Reading an antibody interface one side chain at a time

A phenylalanine sits on a helix of a regulatory protein from Alphaproteobacteria, with a proline in the loop just before it and a leucine, a valine and a methionine on the turns that follow. This greasy strip, together with a second helix bearing a tyrosine and a tryptophan, makes up much of the site for a ranked series of antibody Fv variants. All the structures and binding changes here are a computational model's predictions, not observations.

The target sequence: MRMLKAGAVALIAVLPFAAHAEPYLLMAEEHGCYWCEKWNEEIAPIYPKTVEGRTAPLRRYDLHSETPDVVFERRVQYTPTFILVEDGKELGRIEGYPGEDFFWGLLTVMFQRAGIPLEEAS

The starting Fv: VH: EVQLVQSGAEVKKPGASVKVSCKASGYTLTDHWMHWVRQAPGQGLEWIGGISPEYGVAFYRRKFQGRVTMTADTSTSTVYMELSSLRSEDTAVYYCARSPITKPLLDYWGQGTLVTVSS VL: DVQVTQSPSSLSASVGDRVTITCRSSESISSKRAELGLSWYLHKPGKAPQLLIYEASTRASGVPDRFSGSGSGTDFTLTISSLQPEDFATYYCQQFDGSIYTFGQGTKVEIK

Here is the predicted structure of the unmutated complex.
Amino acid sequence: MRMLKAGAVALIAVLPFAAHAEPYLLMAEEHGCYWCEKWNEEIAPIYPKTVEGRTAPLRRYDLHSETPDVVFERRVQYTPTFILVEDGKELGRIEGYPGEDFFWGLLTVMFQRAGIPLEEAS
Amino acid sequence: EVQLVQSGAEVKKPGASVKVSCKASGYTLTDHWMHWVRQAPGQGLEWIGGISPEYGVAFYRRKFQGRVTMTADTSTSTVYMELSSLRSEDTAVYYCARSPITKPLLDYWGQGTLVTVSS
Amino acid sequence: DVQVTQSPSSLSASVGDRVTITCRSSESISSKRAELGLSWYLHKPGKAPQLLIYEASTRASGVPDRFSGSGSGTDFTLTISSLQPEDFATYYCQQFDGSIYTFGQGTKVEIK
Repeated sequence: MRMLKAGAVALIAVLPFAAHAEPYLLMAEEHGCYWCEKWNEEIAPIYPKTVEGRTAPLRRYDLHSETPDVVFERRVQYTPTFILVEDGKELGRIEGYPGEDFFWGLLTVMFQRAGIPLEEAS
Repeated sequence: EVQLVQSGAEVKKPGASVKVSCKASGYTLTDHWMHWVRQAPGQGLEWIGGISPEYGVAFYRRKFQGRVTMTADTSTSTVYMELSSLRSEDTAVYYCARSPITKPLLDYWGQGTLVTVSS
Repeated sequence: DVQVTQSPSSLSASVGDRVTITCRSSESISSKRAELGLSWYLHKPGKAPQLLIYEASTRASGVPDRFSGSGSGTDFTLTISSLQPEDFATYYCQQFDGSIYTFGQGTKVEIK
């Protein structure tokens, strides 16, 4: 029987971070978009404090001046548009802002259809 | 051409329920939201709520919360509104009305459905 | 909830008259560009309501040039520059406040 002495070397690896994507909510916006402004007033301040916001943190891009690294299922044409993204791929979208309570309902269904659980802290 | 065709007039007793249908043609039902608006005799227009047919998600004015249910059947291009626990003050013409996803306006309306609640 | 008040509640006019109807939203909707949620409708008994104006001043497709809308903030106006026989109807403004749709009480335009 061989006896192997394990030499423990503490390797502090500086890993490059190719982090696997947590899902995120991507907001397409543009200058002068009134319904984007309404969303920013009504939802944006509370979004990071919600289970939805912790599960899929908000990111933003300007529809006209930026090209995010995301495979969209179709062209993004309207602002605001909210795209649920995981691993660079669109899982669902909400086009427009229909008001606060309606938005939360749409968001919940989008997470459910994408198979992304909204687990509450126990 | 866009058309919204509603079910026919209904007469109901207090405490009953009514379900009104709105069949859409000339566009894809899931590309727009659908709203319900009513007008009681001698009164103005009153928004009841709306639904996203794509997601099956509805939102109701607080006054109607708990008594109204809106649903969509995308296979028949039809939206429904059910109002329960009817009272005489629910006597009205009920309209379905379409809105664009990005603009809060009601661009096409159904012909209306008279619901009469009487003892 | 936003309150929306139309004025007058009714008026009598003759064919060819200029008609002005006002719509006032409560202070709670007075953010910049609240006009983007403001629409006007025409309604005749026995018929479906018809969209006339949206975004306070944009005519809907097929609406004649005699209809115009204006205003911003909390105060909006529908003007019919030369009233025609088919224009005798009840007119409603409607405000979306980011959550709900609110109609004014209506203005009935009757033939004198």

Binder residues carry H: for the heavy chain or L: for the light chain, and target residues have no prefix. Numbering runs sequentially along each chain, not by an antibody scheme. Each step edits the best design so far, the incumbent, and is judged against it.

We begin in CDR-L1 with L:E35K, which reverses the charge of a glutamate that has no lasting contact with the target. Given this edit, the variant is expected to fall far short of the incumbent in binding. The model cannot place it reliably on the target, and direct contacts do not explain why. The glutamate may help shape its own loop, and it stays.

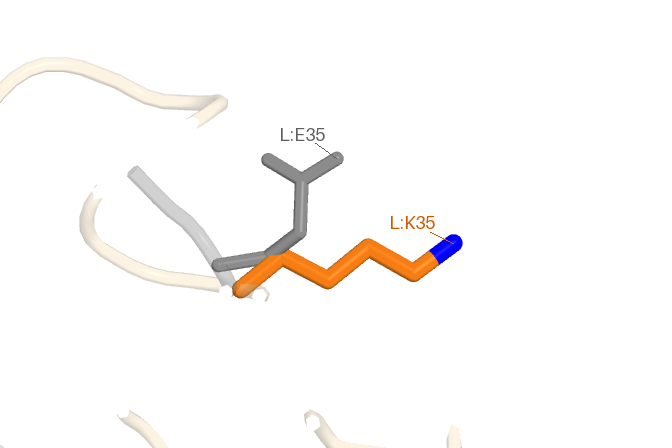
L:E35K, with the old side chain in gray and the new in orange; target residues, blue in these close-ups, are too distant to be drawn here. Each close-up shows one of several predicted models, with close polar atoms joined by dashes; some don't hold up in repeat predictions, and the text doesn't count them.

In the same loop, L:G37F puts a large ring on a glycine that only grazes the target's W35. Relative to the incumbent, the edit is predicted to disfavor complex formation. No dependable binding geometry emerges. A plausible reading is that the loop has too little room for a ring, or relies on glycine's backbone freedom.

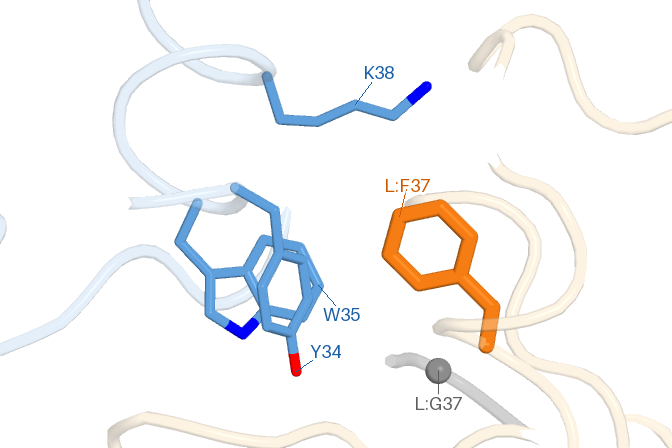
L:G37F beside target residues Y34, W35 and K38.

L:G98Y changes a glycine in CDR-L3 whose backbone hydrogen bonds to the backbone of E100. Placed in the incumbent, it shifts predicted binding unfavorably. The variant's position on the target is uncertain. A bond between two backbones needs a close approach, which a bulky tyrosine may obstruct.

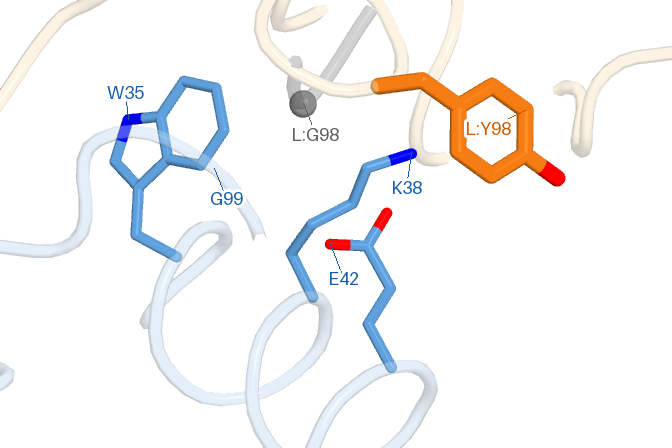
L:G98Y with target residues W35, K38, E42 and G99.

Over in CDR-H2, H:S52R replaces a small serine resting against F102, the target's helical phenylalanine. The variant is predicted to bind far worse, and it finds no convincing fit. Arginine is long and charged, so it probably crowds a tight spot while bringing a charge against a nonpolar ring.

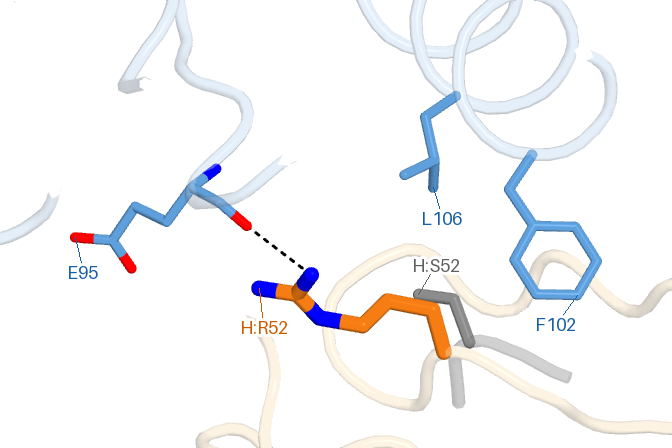
H:S52R with target residues E95, F102 and L106.

H:Y55D swaps a tyrosine in that loop for aspartate. The tyrosine lies across L106, V109 and M110 on the helix and hydrogen bonds to the backbone of R93 on a neighboring strand. My read of the prediction: probably a large loss in affinity. There is no trustworthy structure to inspect, but a short carboxylate would cover little of this hydrophobic patch and would be costly to strip of water.

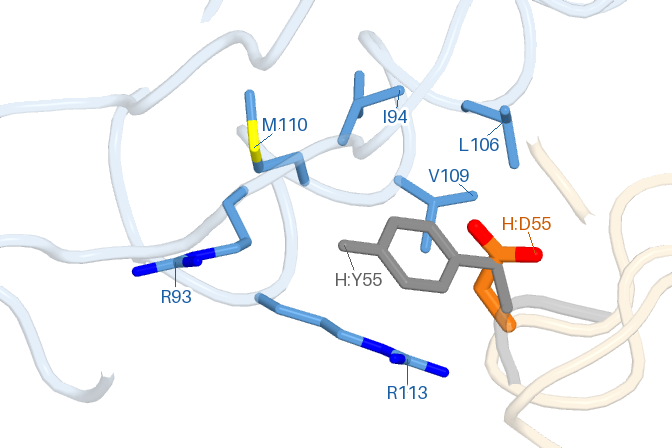
H:Y55D, laid onto the earlier design's pose, with target residues R93, I94, L106, V109, M110 and R113.

H:F59R replaces a CDR-H2 phenylalanine that leans on D101 and F102. With arginine here, the variant is expected to fall short of the incumbent in binding, and its docking is unresolved. Arginine could in principle pair with D101, but the contact between the two aromatic rings seems to be worth more. The starting design remains the incumbent.

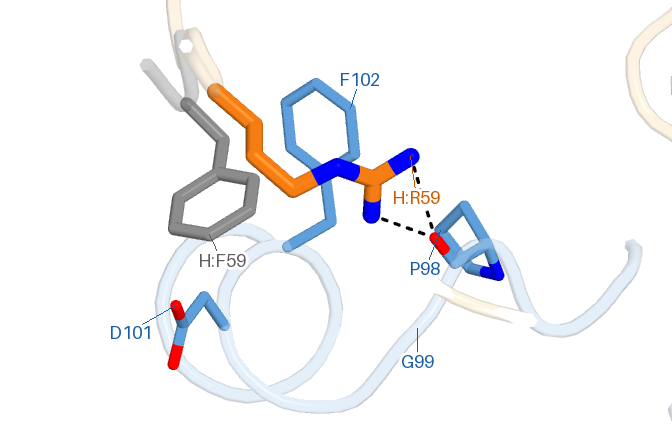
H:F59R with target residues P98, G99, D101 and F102.

Back in CDR-L1, L:S30D puts a negative charge in place of a serine with no consistent target partner. Relative to the incumbent, it seems to favor complex formation in the model. The aspartate merely brushes Y34, which hardly explains the gain, though attraction to the target's nearby K38 could. L:S30D is carried forward.

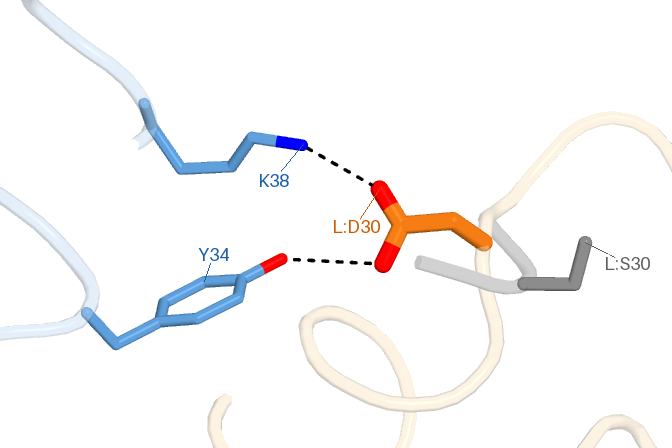
L:S30D near target residues Y34 and K38.

H:I101K changes a CDR-H3 isoleucine that sits against E95, on a strand of the target. Added to the incumbent, it shifts computed binding favorably. The lysine keeps that packing and adds a salt bridge to E95, although it also comes near the positive R74. Giving the acid a complementary partner apparently outweighs the repulsion, and this variant becomes the incumbent.

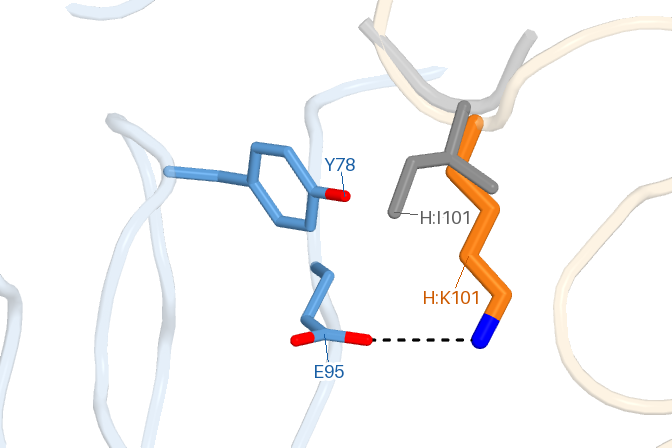
H:I101K with target residues Y78 and E95.

In CDR-H1, H:W33Y trades one aromatic for another where the incumbent's tryptophan touches P98 and F102. The variant is predicted to bind far better. Tyrosine touches the same two residues, so the contacts alone do not account for so large a change. Its smaller ring may settle more comfortably between the proline and the phenylalanine. The edit is kept.

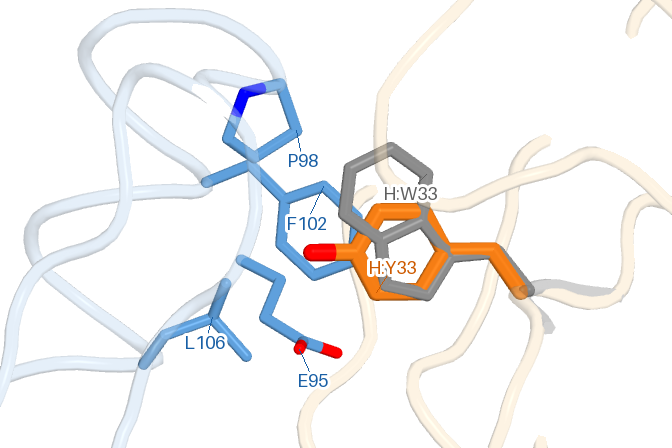
H:W33Y with target residues E95, P98, F102 and L106.

H:Y55I tries a branched hydrophobic side chain in CDR-H2. In the current incumbent, the tyrosine keeps its earlier contacts, and it also lies against R113 and makes a backbone hydrogen bond to it. Here's my read on the computed result: probably a steep drop in affinity. Isoleucine still reaches L106 and V109 but loses M110, R113 and the bond to R93. Being greasy seems insufficient without the reach of a ring.

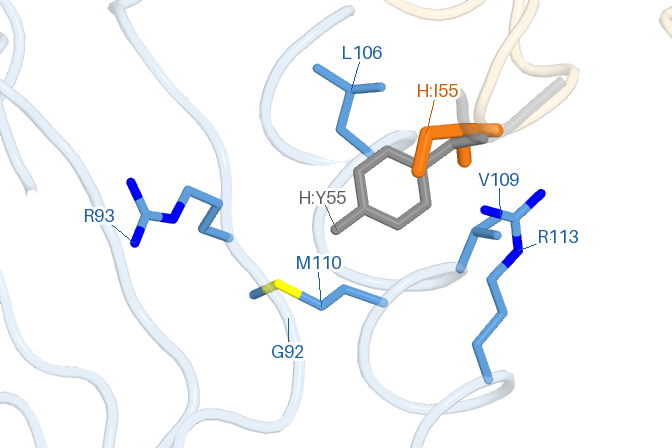
H:Y55I with target residues G92, R93, L106, V109, M110 and R113.

H:S52T adds a single methyl group to the serine against F102. Given this edit, the variant is expected to trail the incumbent in binding by a wide margin, and the model settles on no clear arrangement. Threonine retains a hydroxyl, which points to bulk or branching as the trouble. Together with the arginine result, this suggests very little spare room.

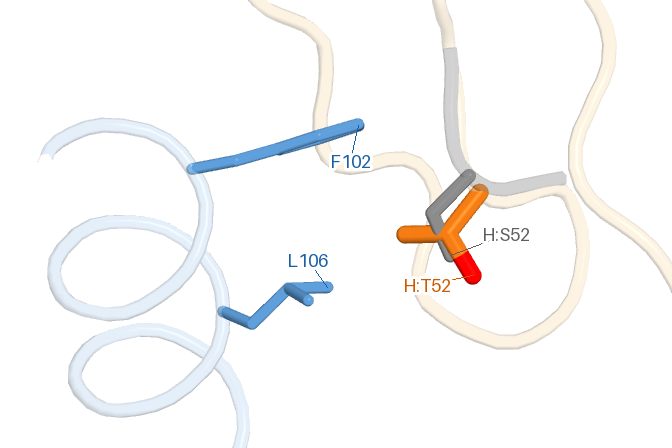
H:S52T beside target residues F102 and L106.

H:Y55A cuts back to a methyl group the tyrosine that spans R93 and the helix from L106 to R113. Relative to the incumbent, it is predicted to disfavor complex formation strongly. Alanine makes only glancing contact with L106, V109 and R113. Elsewhere, H:K101 loses its packing against E95 and its proximity to R74, so the ring may also steady the interface beyond its own patch.

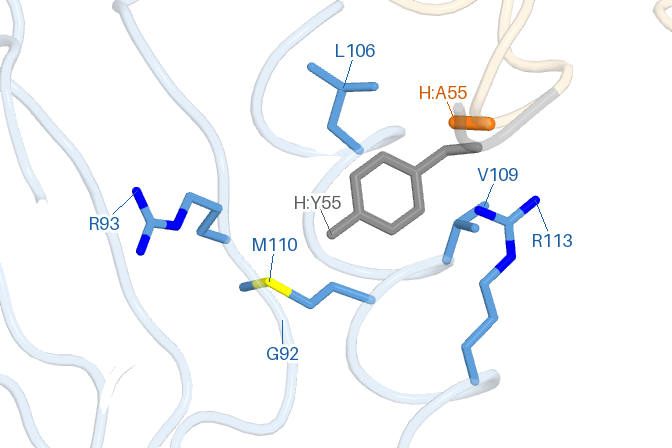
H:Y55A with target residues G92, R93, L106, V109, M110 and R113.

The next step pairs H:S52I with H:K101Q, changing both the serine on F102 and the lysine on E95. Placed in the incumbent, the two shift predicted binding sharply for the worse. The isoleucine contacts F102 and L106, the glutamine scarcely reaches E95, and the whole binder moves. The light chain picks up contacts with G32, K38 and P98, but H:Y33 leaves F102, and the hydrogen bonds from H:E54 to R113 and from H:Y55 to R93 disappear. Crowding at H:52 would fit the earlier steps, but this step cannot divide the blame between the edits.

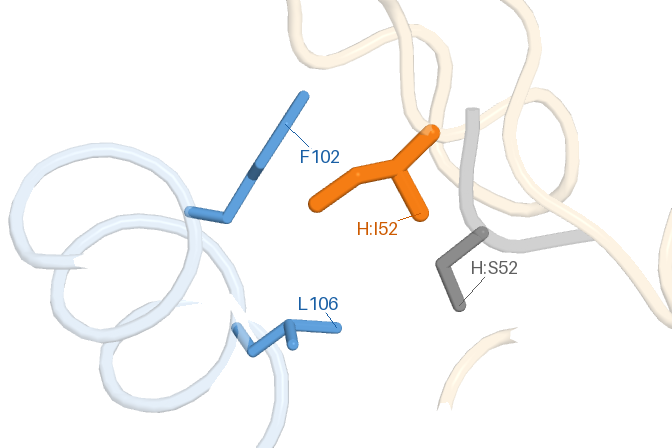
H:S52I beside target residues F102 and L106.

H:T102I and L:G98D also arrive together. The CDR-H3 threonine rests on Y78, while the CDR-L3 glycine now only skims P98, G99 and E100. The double variant is predicted to bind better. The isoleucine stays on Y78, offering it a more hydrophobic surface. The aspartate hydrogen bonds to the backbone of E100, despite lying near the negative charges of E42 and E100. Its neighbors engage too: L:F96 meets P98, and L:S99 hydrogen bonds to that proline's backbone. Either edit could be responsible for the gain, and both are carried forward.

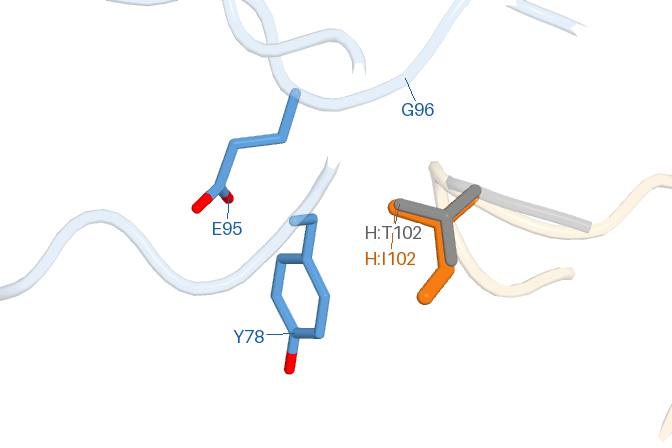
H:T102I with target residues Y78, E95 and G96.

H:Y55F removes the hydroxyl from the tyrosine that bonds to R93 and covers L106, V109, M110 and R113. My read of this prediction: probably no real difference in affinity. Phenylalanine holds on to the three hydrophobic residues and the backbone bond to R113, and adds I94, while giving up the R93 bond and the packing on R113. In the light chain, L:S99 gains contact with G99 and L:F96 loses P98. Set beside aspartate, isoleucine and alanine, this suggests that the ring matters much more than the hydroxyl. The incumbent keeps its tyrosine.

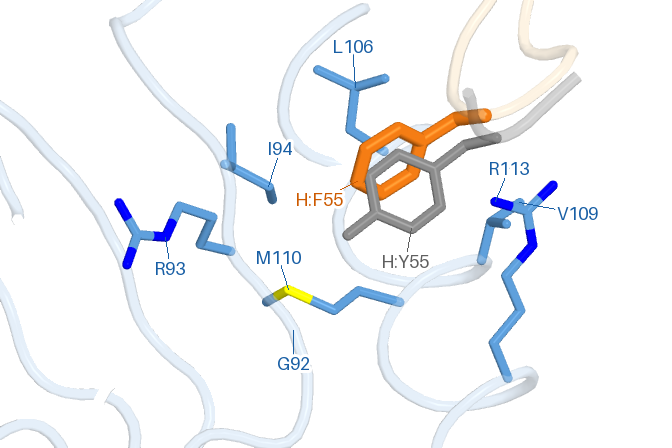
H:Y55F with target residues G92, R93, I94, L106, V109, M110 and R113.

The best design overall carries H:W33Y, H:I101K, H:T102I, L:S30D and L:G98D. It is predicted to bind far better than the start, and its interface is modelled with confidence.

Its sequence: VH: EVQLVQSGAEVKKPGASVKVSCKASGYTLTDHYMHWVRQAPGQGLEWIGGISPEYGVAFYRRKFQGRVTMTADTSTSTVYMELSSLRSEDTAVYYCARSPKIKPLLDYWGQGTLVTVSS VL: DVQVTQSPSSLSASVGDRVTITCRSSESIDSKRAELGLSWYLHKPGKAPQLLIYEASTRASGVPDRFSGSGSGTDFTLTISSLQPEDFATYYCQQFDDSIYTFGQGTKVEIK

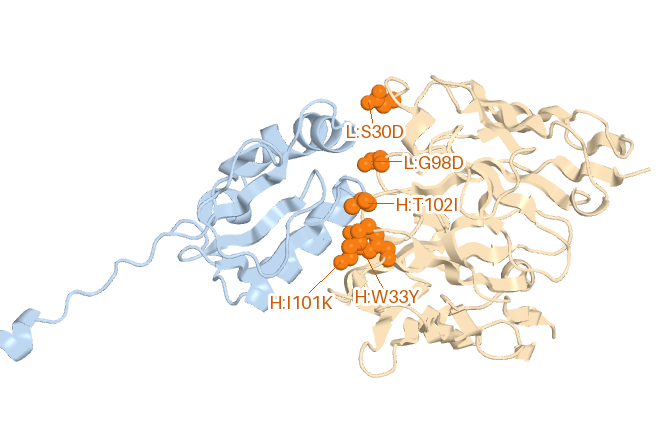
The whole final complex, with the target in pale blue, the binder in pale orange and the side chains that differ from the start as orange spheres.

Against this target, the predictions favor close-fitting, largely aromatic cover for the hydrophobic helix. That means tyrosine or phenylalanine at H:55 over L106, V109 and M110, with H:V57 alongside. Around F102, it means phenylalanine at H:59, tyrosine in preference to tryptophan at H:33, and a small serine at H:52. On the other helix, H:P104 and L:F96 cover W35, while L:R33 and L:L36 cover Y34, though no step tests those four.

Around this core, the predictions favor charges that have a partner: lysine at H:101 against E95, and aspartate at L:30, which forms a salt bridge with K38 in the final model despite the nearby E41. Isoleucine at H:102 and aspartate at L:98 are supported only as a pair. The predictions argue against extra bulk at H:52, losing the ring at H:55, arginine at H:59, large rings at L:37 or L:98, and lysine at L:35, a position that seems to matter without steadily touching the target.